Biochemist: The target is a peptidase S9A N-terminal domain-containing protein from unclassified Acidobacteriota: MIFECPNDCSERKLWIEDNPSHKRRLVKEYERSLSISWAPDSRLFFVNDASGSTETLCYIYDAATLKETDLALLIAAGDPESTEFLNVGHSYLNAKRWINSHELFVVLSGHTDEPPLRGFTLRYRVNLNGHVQKLSQHSEEEAQ

The starting nanobody, numbered sequentially like the target, is: EVQLVESGGGLVQAGGSLRLSCVASGITDKNNLLAWYRQPPGNERDWVATIWETITNYADSVKGRFTVSRDNAKNTLYLQMNSLEPEDTATYYCWDYRNRIWGQGTLVTVSS

Structural biologist: Every structure and binding effect here is a computed estimate, not a measurement.

Biochemist: Binder Asn31 grazes target Leu73, Tyr97 rests on Leu73 and Thr83, and Arg100 hydrogen-bonds to Asn87. Does p.Asn31Gly + p.Tyr97Arg + p.Arg100Lys tighten or loosen binding?

Structural biologist: It loosens it greatly in the prediction, leaving no reliable pose. A charge beside target Leu73 may be costly.

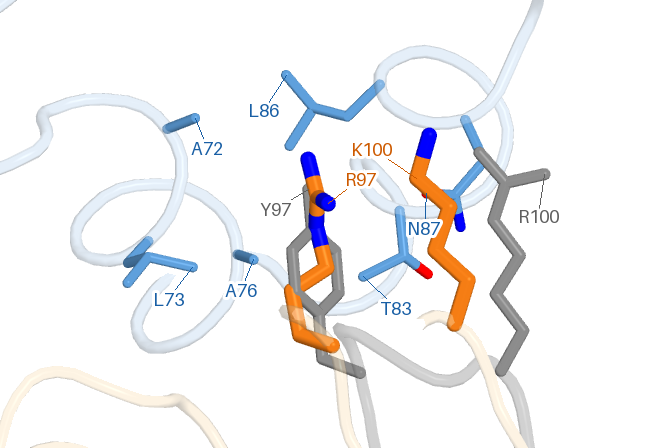
Swaps p.Tyr97Arg + p.Arg100Lys, old side chains gray and new orange, with target Leu73, Thr83 and Asn87 in blue. Here and below, any dashes link polar atoms that lie close in one sampled model; some don't hold up in repeat predictions, and the text doesn't count them.

Biochemist: Binder Thr50 touches target Ala77. Would p.Thr50Arg + p.Arg100Trp raise or lower binding?

Structural biologist: Lower it sharply, the model suggests. No convincing complex forms, perhaps because arginine crowds that alanine.

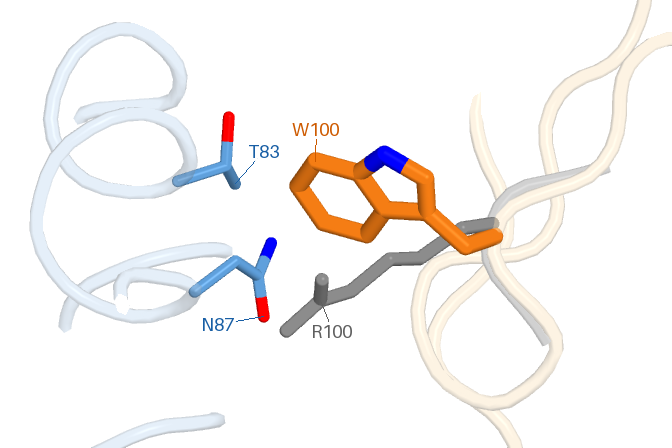
Swap p.Arg100Trp, overlaid on the earlier pose, near target Thr83 and Asn87.

Biochemist: Binder Trp52, in CDR2, covers target Thr69, Leu73, Leu74 and Ala77. Would p.Trp52Asp + p.Arg100His strengthen the grip?

Structural biologist: No, the predicted grip is far weaker, with no settled pose. Aspartate probably suits those greasy leucines poorly.

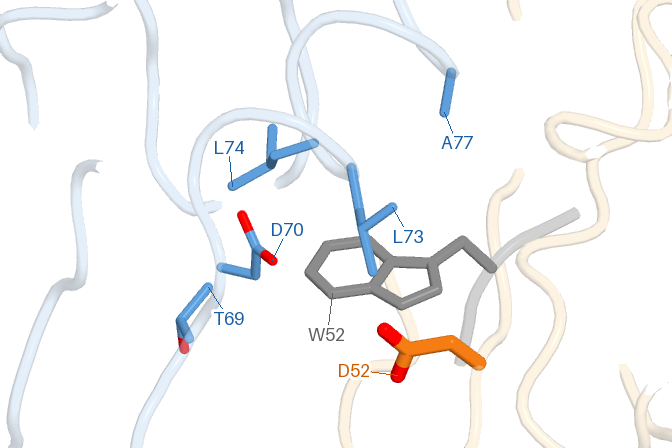
Swap p.Trp52Asp beside target Leu73 and Leu74.

Biochemist: Binder Glu53 forms a salt bridge with target Lys67, and Ile55 touches Gly130. What do you anticipate from p.Trp52Gly + p.Glu53Ile + p.Ile55Thr?

Structural biologist: A steep computed decline. The placement is uncertain, plausibly because ring packing and charge pairing disappear together.

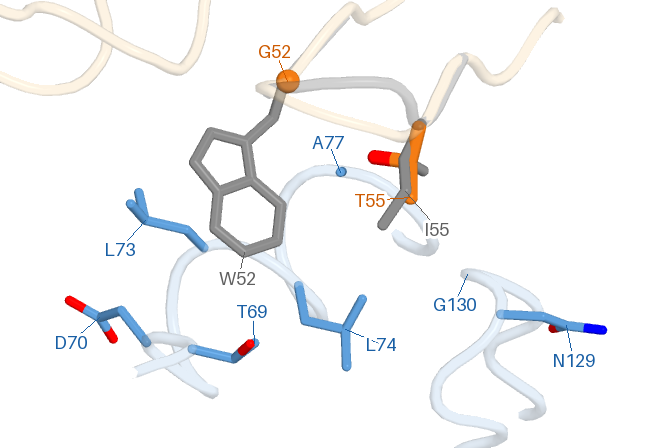
Swaps p.Trp52Gly + p.Ile55Thr, overlaid on the earlier pose, near target Leu74 and Gly130.

Biochemist: Binder Leu33 touches target Ala76 and Ala77, and Asn57 hydrogen-bonds to Ala77's backbone. Can p.Leu33Met + p.Asn57Asp + p.Tyr97Gly out-bind the template, our best design so far?

Structural biologist: No, it is predicted to fall far short, without a dependable pose. Glycine may leave a gap over target Leu73.

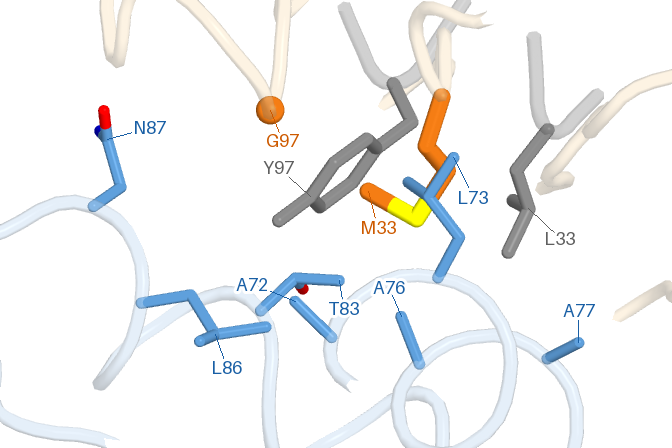
Swaps p.Leu33Met + p.Tyr97Gly near target Leu73 and Ala76.

Biochemist: Does p.Thr50Phe + p.Tyr97Lys + p.Arg100Gly, altering contacts with target Ala77, Leu73, Thr83 and Asn87, tighten or loosen binding?

Structural biologist: Modelled binding is much looser, with no clear docking. Removing both CDR3's ring and its hydrogen-bonding arginine could be responsible.

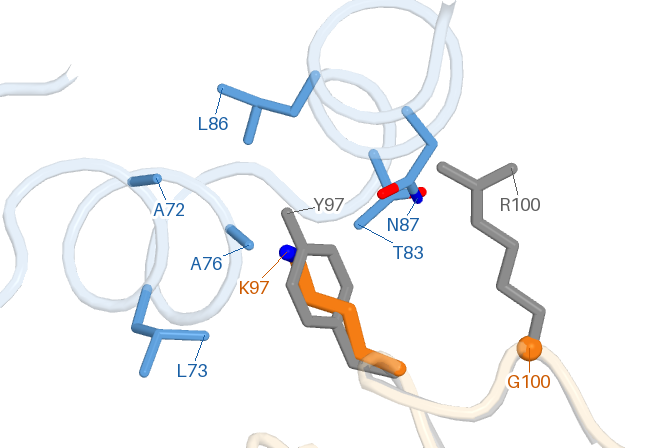
Swaps p.Tyr97Lys + p.Arg100Gly, overlaid on the earlier pose, near target Thr83 and Asn87.

Biochemist: Both binder Trp52 and Tyr97 touch target Leu73. Would p.Leu33Tyr + p.Trp52Ser + p.Tyr97Lys raise or lower binding?

Structural biologist: I expect it to drop greatly. No trustworthy pose emerges; the new tyrosine apparently cannot replace two lost rings. The starting design remains the template.

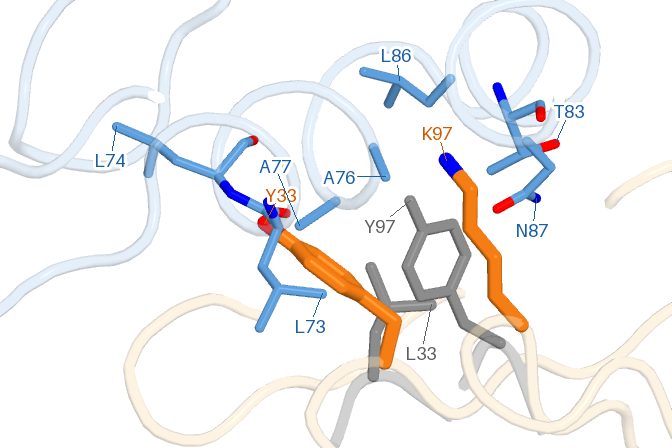
Swaps p.Leu33Tyr + p.Tyr97Lys, overlaid on the earlier pose, near target Leu73 and Ala76.

Biochemist: Would p.Trp52Tyr + p.Ile55Phe + p.Tyr97Phe, changing those rings and the contact with target Gly130, strengthen the grip?

Structural biologist: Yes, the predicted grip strengthens, and this mutant becomes the template. Binder Tyr52 hydrogen-bonds to target Asp70's backbone while touching Leu73 and Leu74. Binder Phe55 reaches target Leu74, Asn129 and Gly130, and Leu33 gains Leu73. Binder Phe97 adds target Ala76, Leu86 and Asn87. Broader nonpolar packing probably helps, though no swap is isolated.

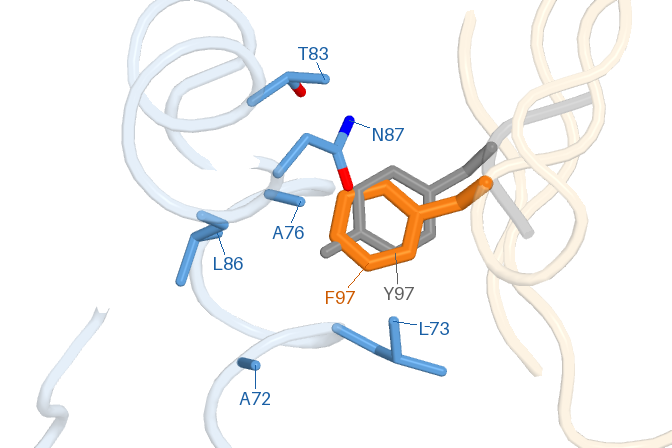
Swap p.Tyr97Phe among target Leu73, Ala76, Thr83 and Leu86.

Biochemist: Besides those contacts, binder Arg98 forms a salt bridge with target Asp70. What would you anticipate from p.Tyr52Arg + p.Phe55Ser + p.Arg98His?

Structural biologist: A large predicted decline, with no stable placement. Stripping two rings from target Leu74 while removing that bridge seems too much.

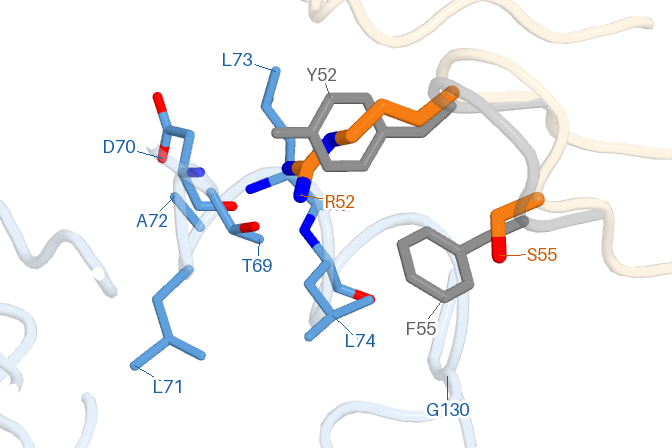
Swaps p.Tyr52Arg + p.Phe55Ser, overlaid on the earlier pose, near target Asp70 and Leu74.

Biochemist: Binder Asn32 brushes target Leu73, Glu53 pairs with Lys67, and Phe55 covers Leu74. Can p.Asn32Leu + p.Glu53Asn + p.Phe55His out-bind the template?

Structural biologist: No, it falls far short in the model. Binder Leu32 and Asn53 find no lasting partners, while His55 hydrogen-bonds to target Leu128's backbone and touches Asn129. The pose shifts, costing binder Asn57 its bond to target Ala77, and Phe97 its contacts with Leu73 and Leu86. Those losses probably outweigh the new bond.

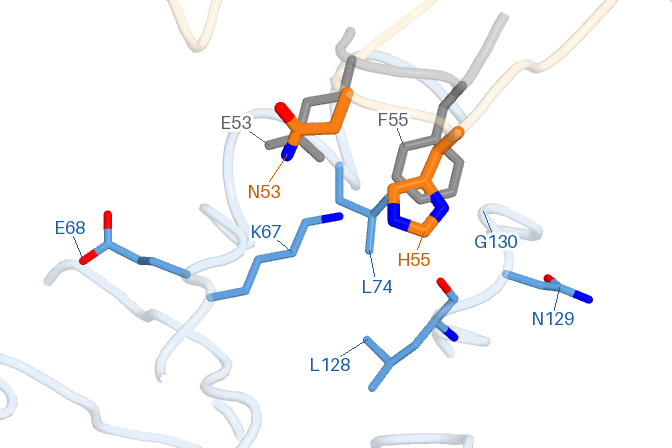
Swaps p.Glu53Asn + p.Phe55His near target Lys67, Leu128 and Asn129.

Biochemist: Binder Asn31 and Phe97 border target Leu73, and Phe55 meets Leu74. With p.Asn31Asp + p.Phe55Thr + p.Phe97Tyr, is binding tightened or loosened?

Structural biologist: Greatly loosened, by the look of the prediction, which gives no reliable pose. The starting binder accommodates Tyr97, so I suspect the small Thr55, without proof.

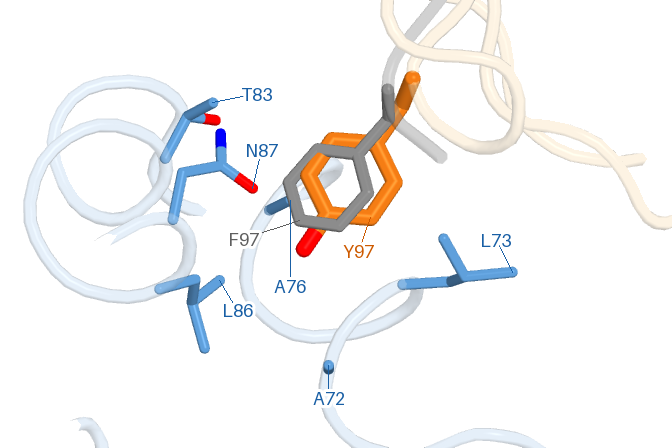
Swap p.Phe97Tyr near target Leu73 and Thr83.

Biochemist: Binder Asn32 skims target Leu73, while Arg98 and Arg100 hold Asp70 and Asn87. Would p.Asn32Ile + p.Arg98Asn + p.Arg100Tyr raise or lower binding?

Structural biologist: Lower it markedly, as modelled. Docking is unresolved, possibly because both arginines' polar links go.

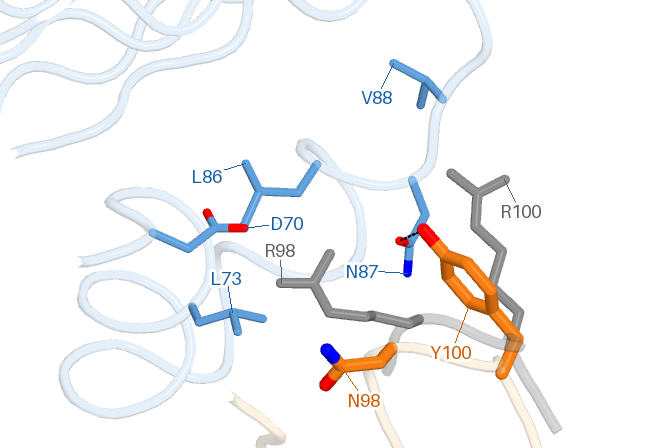
Swaps p.Arg98Asn + p.Arg100Tyr near target Asp70 and Asn87.

Biochemist: Binder Thr50 still meets target Ala77, and Glu53 pairs with Lys67. Would p.Thr50Pro + p.Glu53Gln strengthen the grip?

Structural biologist: Yes, computed binding strengthens, and both swaps enter the template. Binder Pro50 touches target Ala77 and Pro80, Gln53 hydrogen-bonds to Thr69 and Glu68's backbone, and Arg98 gains Leu73. Compact packing and neutral hydrogen bonds seem to repay the lost salt bridge.

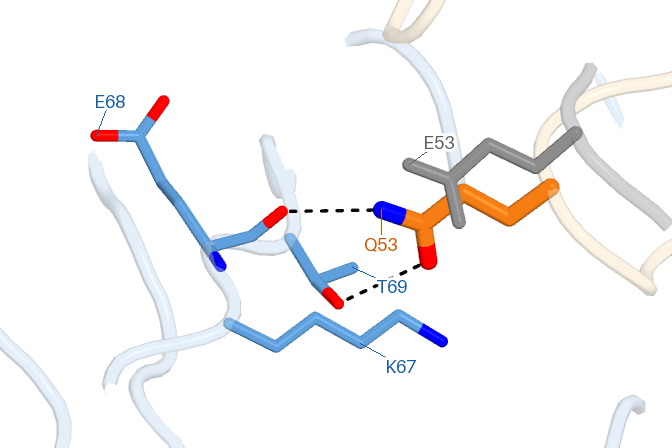
Swap p.Glu53Gln beside target Lys67, Glu68 and Thr69.

Biochemist: Binder Asn31 now hydrogen-bonds to target Glu68's backbone, and Thr54 lacks a steady partner. Binder Phe55 touches target Leu74 and Leu128 through Gly130. What do you anticipate from p.Asn31Asp + p.Thr54Asp + p.Phe55Ile?

Structural biologist: A predicted improvement, making this the template. Binder Ile55 keeps those contacts except target Leu128, Asp54 grazes Lys67, and Asp31 sits near the like-charged Glu68. These contacts don't explain the gain.

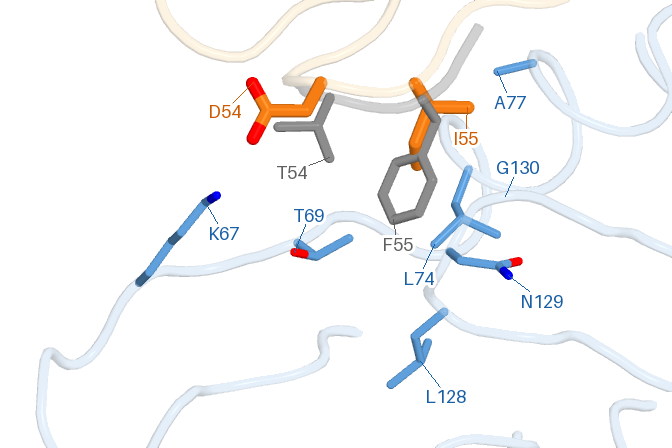
Swaps p.Thr54Asp + p.Phe55Ile near target Lys67, Leu74 and Gly130.

Biochemist: Binder Phe97 spans target Leu73, Ala76, Thr83 and Asn87, and Arg100 bonds to Asn87's backbone. Can p.Ile55Gln + p.Phe97Leu + p.Arg100Ser out-bind the template?

Structural biologist: No, it is expected to fall short. Binder Gln55 adds backbone bonds to target Asn129 and Gly130, and Trp95 gains Thr83. But binder Leu97 retains only target Leu73, Arg98 loses that leucine, and Ser100 has no steady partner. The thinner CDR3 contact probably dominates.

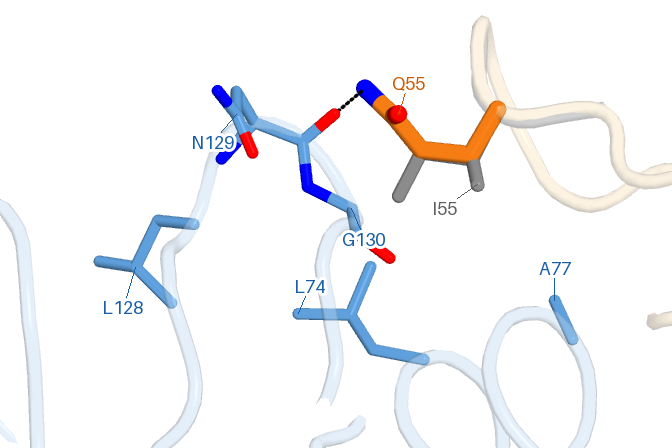
Swap p.Ile55Gln near target Asn129 and Gly130.

Biochemist: Binder Leu33 touches target Leu73, Ala76 and Ala77, and Asn57 bonds to the Ala77 and Gly78 backbone. Does p.Leu33Ile + p.Asn57Thr tighten or loosen binding?

Structural biologist: It loosens predicted binding greatly. Those contacts survive, and binder Thr57 and Ile55 gain target Pro80 and Ala77, respectively. However, binder Asp31 leaves target Glu68, and Gln53 loses both hydrogen bonds. Branching near the backbone may nudge the loops.

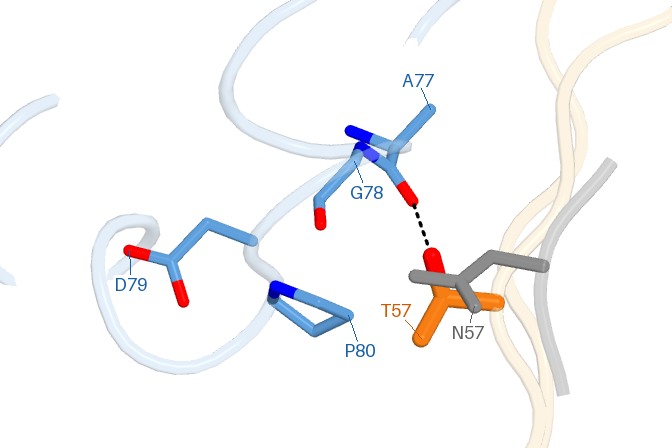
Swap p.Asn57Thr near target Ala77, Gly78 and Pro80.

Biochemist: Binder Leu33 and Pro50 share target Ala77, while Ile55 meets Leu74. Would p.Leu33Lys + p.Pro50Ser + p.Ile55Leu raise or lower binding?

Structural biologist: Lower it steeply, the prediction says, with no credible pose. Burying lysine against a nonpolar helix is a plausible cause.

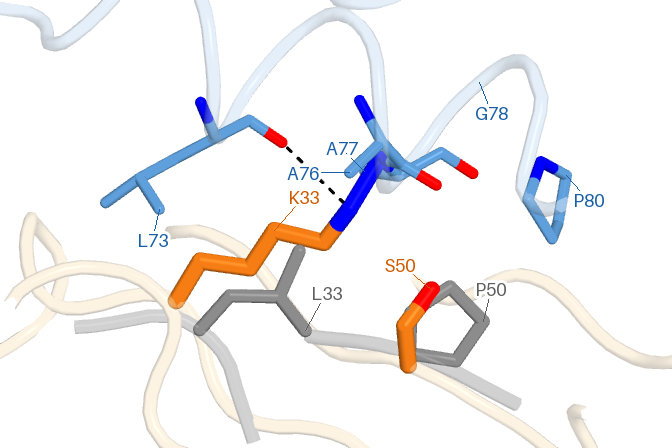
Swaps p.Leu33Lys + p.Pro50Ser near target Ala77 and Pro80.

Biochemist: Which design comes out best?

Structural biologist: The one carrying p.Asn31Asp + p.Thr50Pro + p.Trp52Tyr + p.Glu53Gln + p.Thr54Asp + p.Tyr97Phe, with Ile55 restored. It has a confidently modelled interface and is predicted to bind far better than the start: EVQLVESGGGLVQAGGSLRLSCVASGITDKDNLLAWYRQPPGNERDWVAPIYQDITNYADSVKGRFTVSRDNAKNTLYLQMNSLEPEDTATYYCWDFRNRIWGQGTLVTVSS

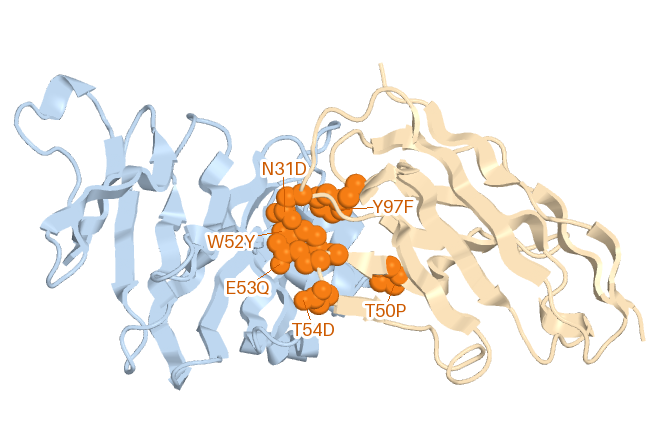
The final complex, target pale blue and binder pale orange, with side chains differing from the start as orange spheres.

Biochemist: What does this target want from a binder?

Structural biologist: The predictions favor nonpolar cover over target Leu73, Leu74, Ala76, Ala77 and Pro80. The binder supplies it through aromatic Tyr52 and Phe97, supported by Leu33, Trp47, compact Pro50, and isoleucine or phenylalanine at 55. Around that patch they favor polar links: binder Gln53 to target Glu68 and Thr69, Asn57 to the helix backbone, and Arg98 and Arg100 to Asp70 and Asn87.

Every mutant combines swaps, so individual preferences remain inferences. Still, the predictions discourage small or charged replacements for the binder's rings at 52 and 97, and loss of its CDR3 arginines. Even conservative swaps at 33 and 57, made together, can cost hydrogen bonds elsewhere.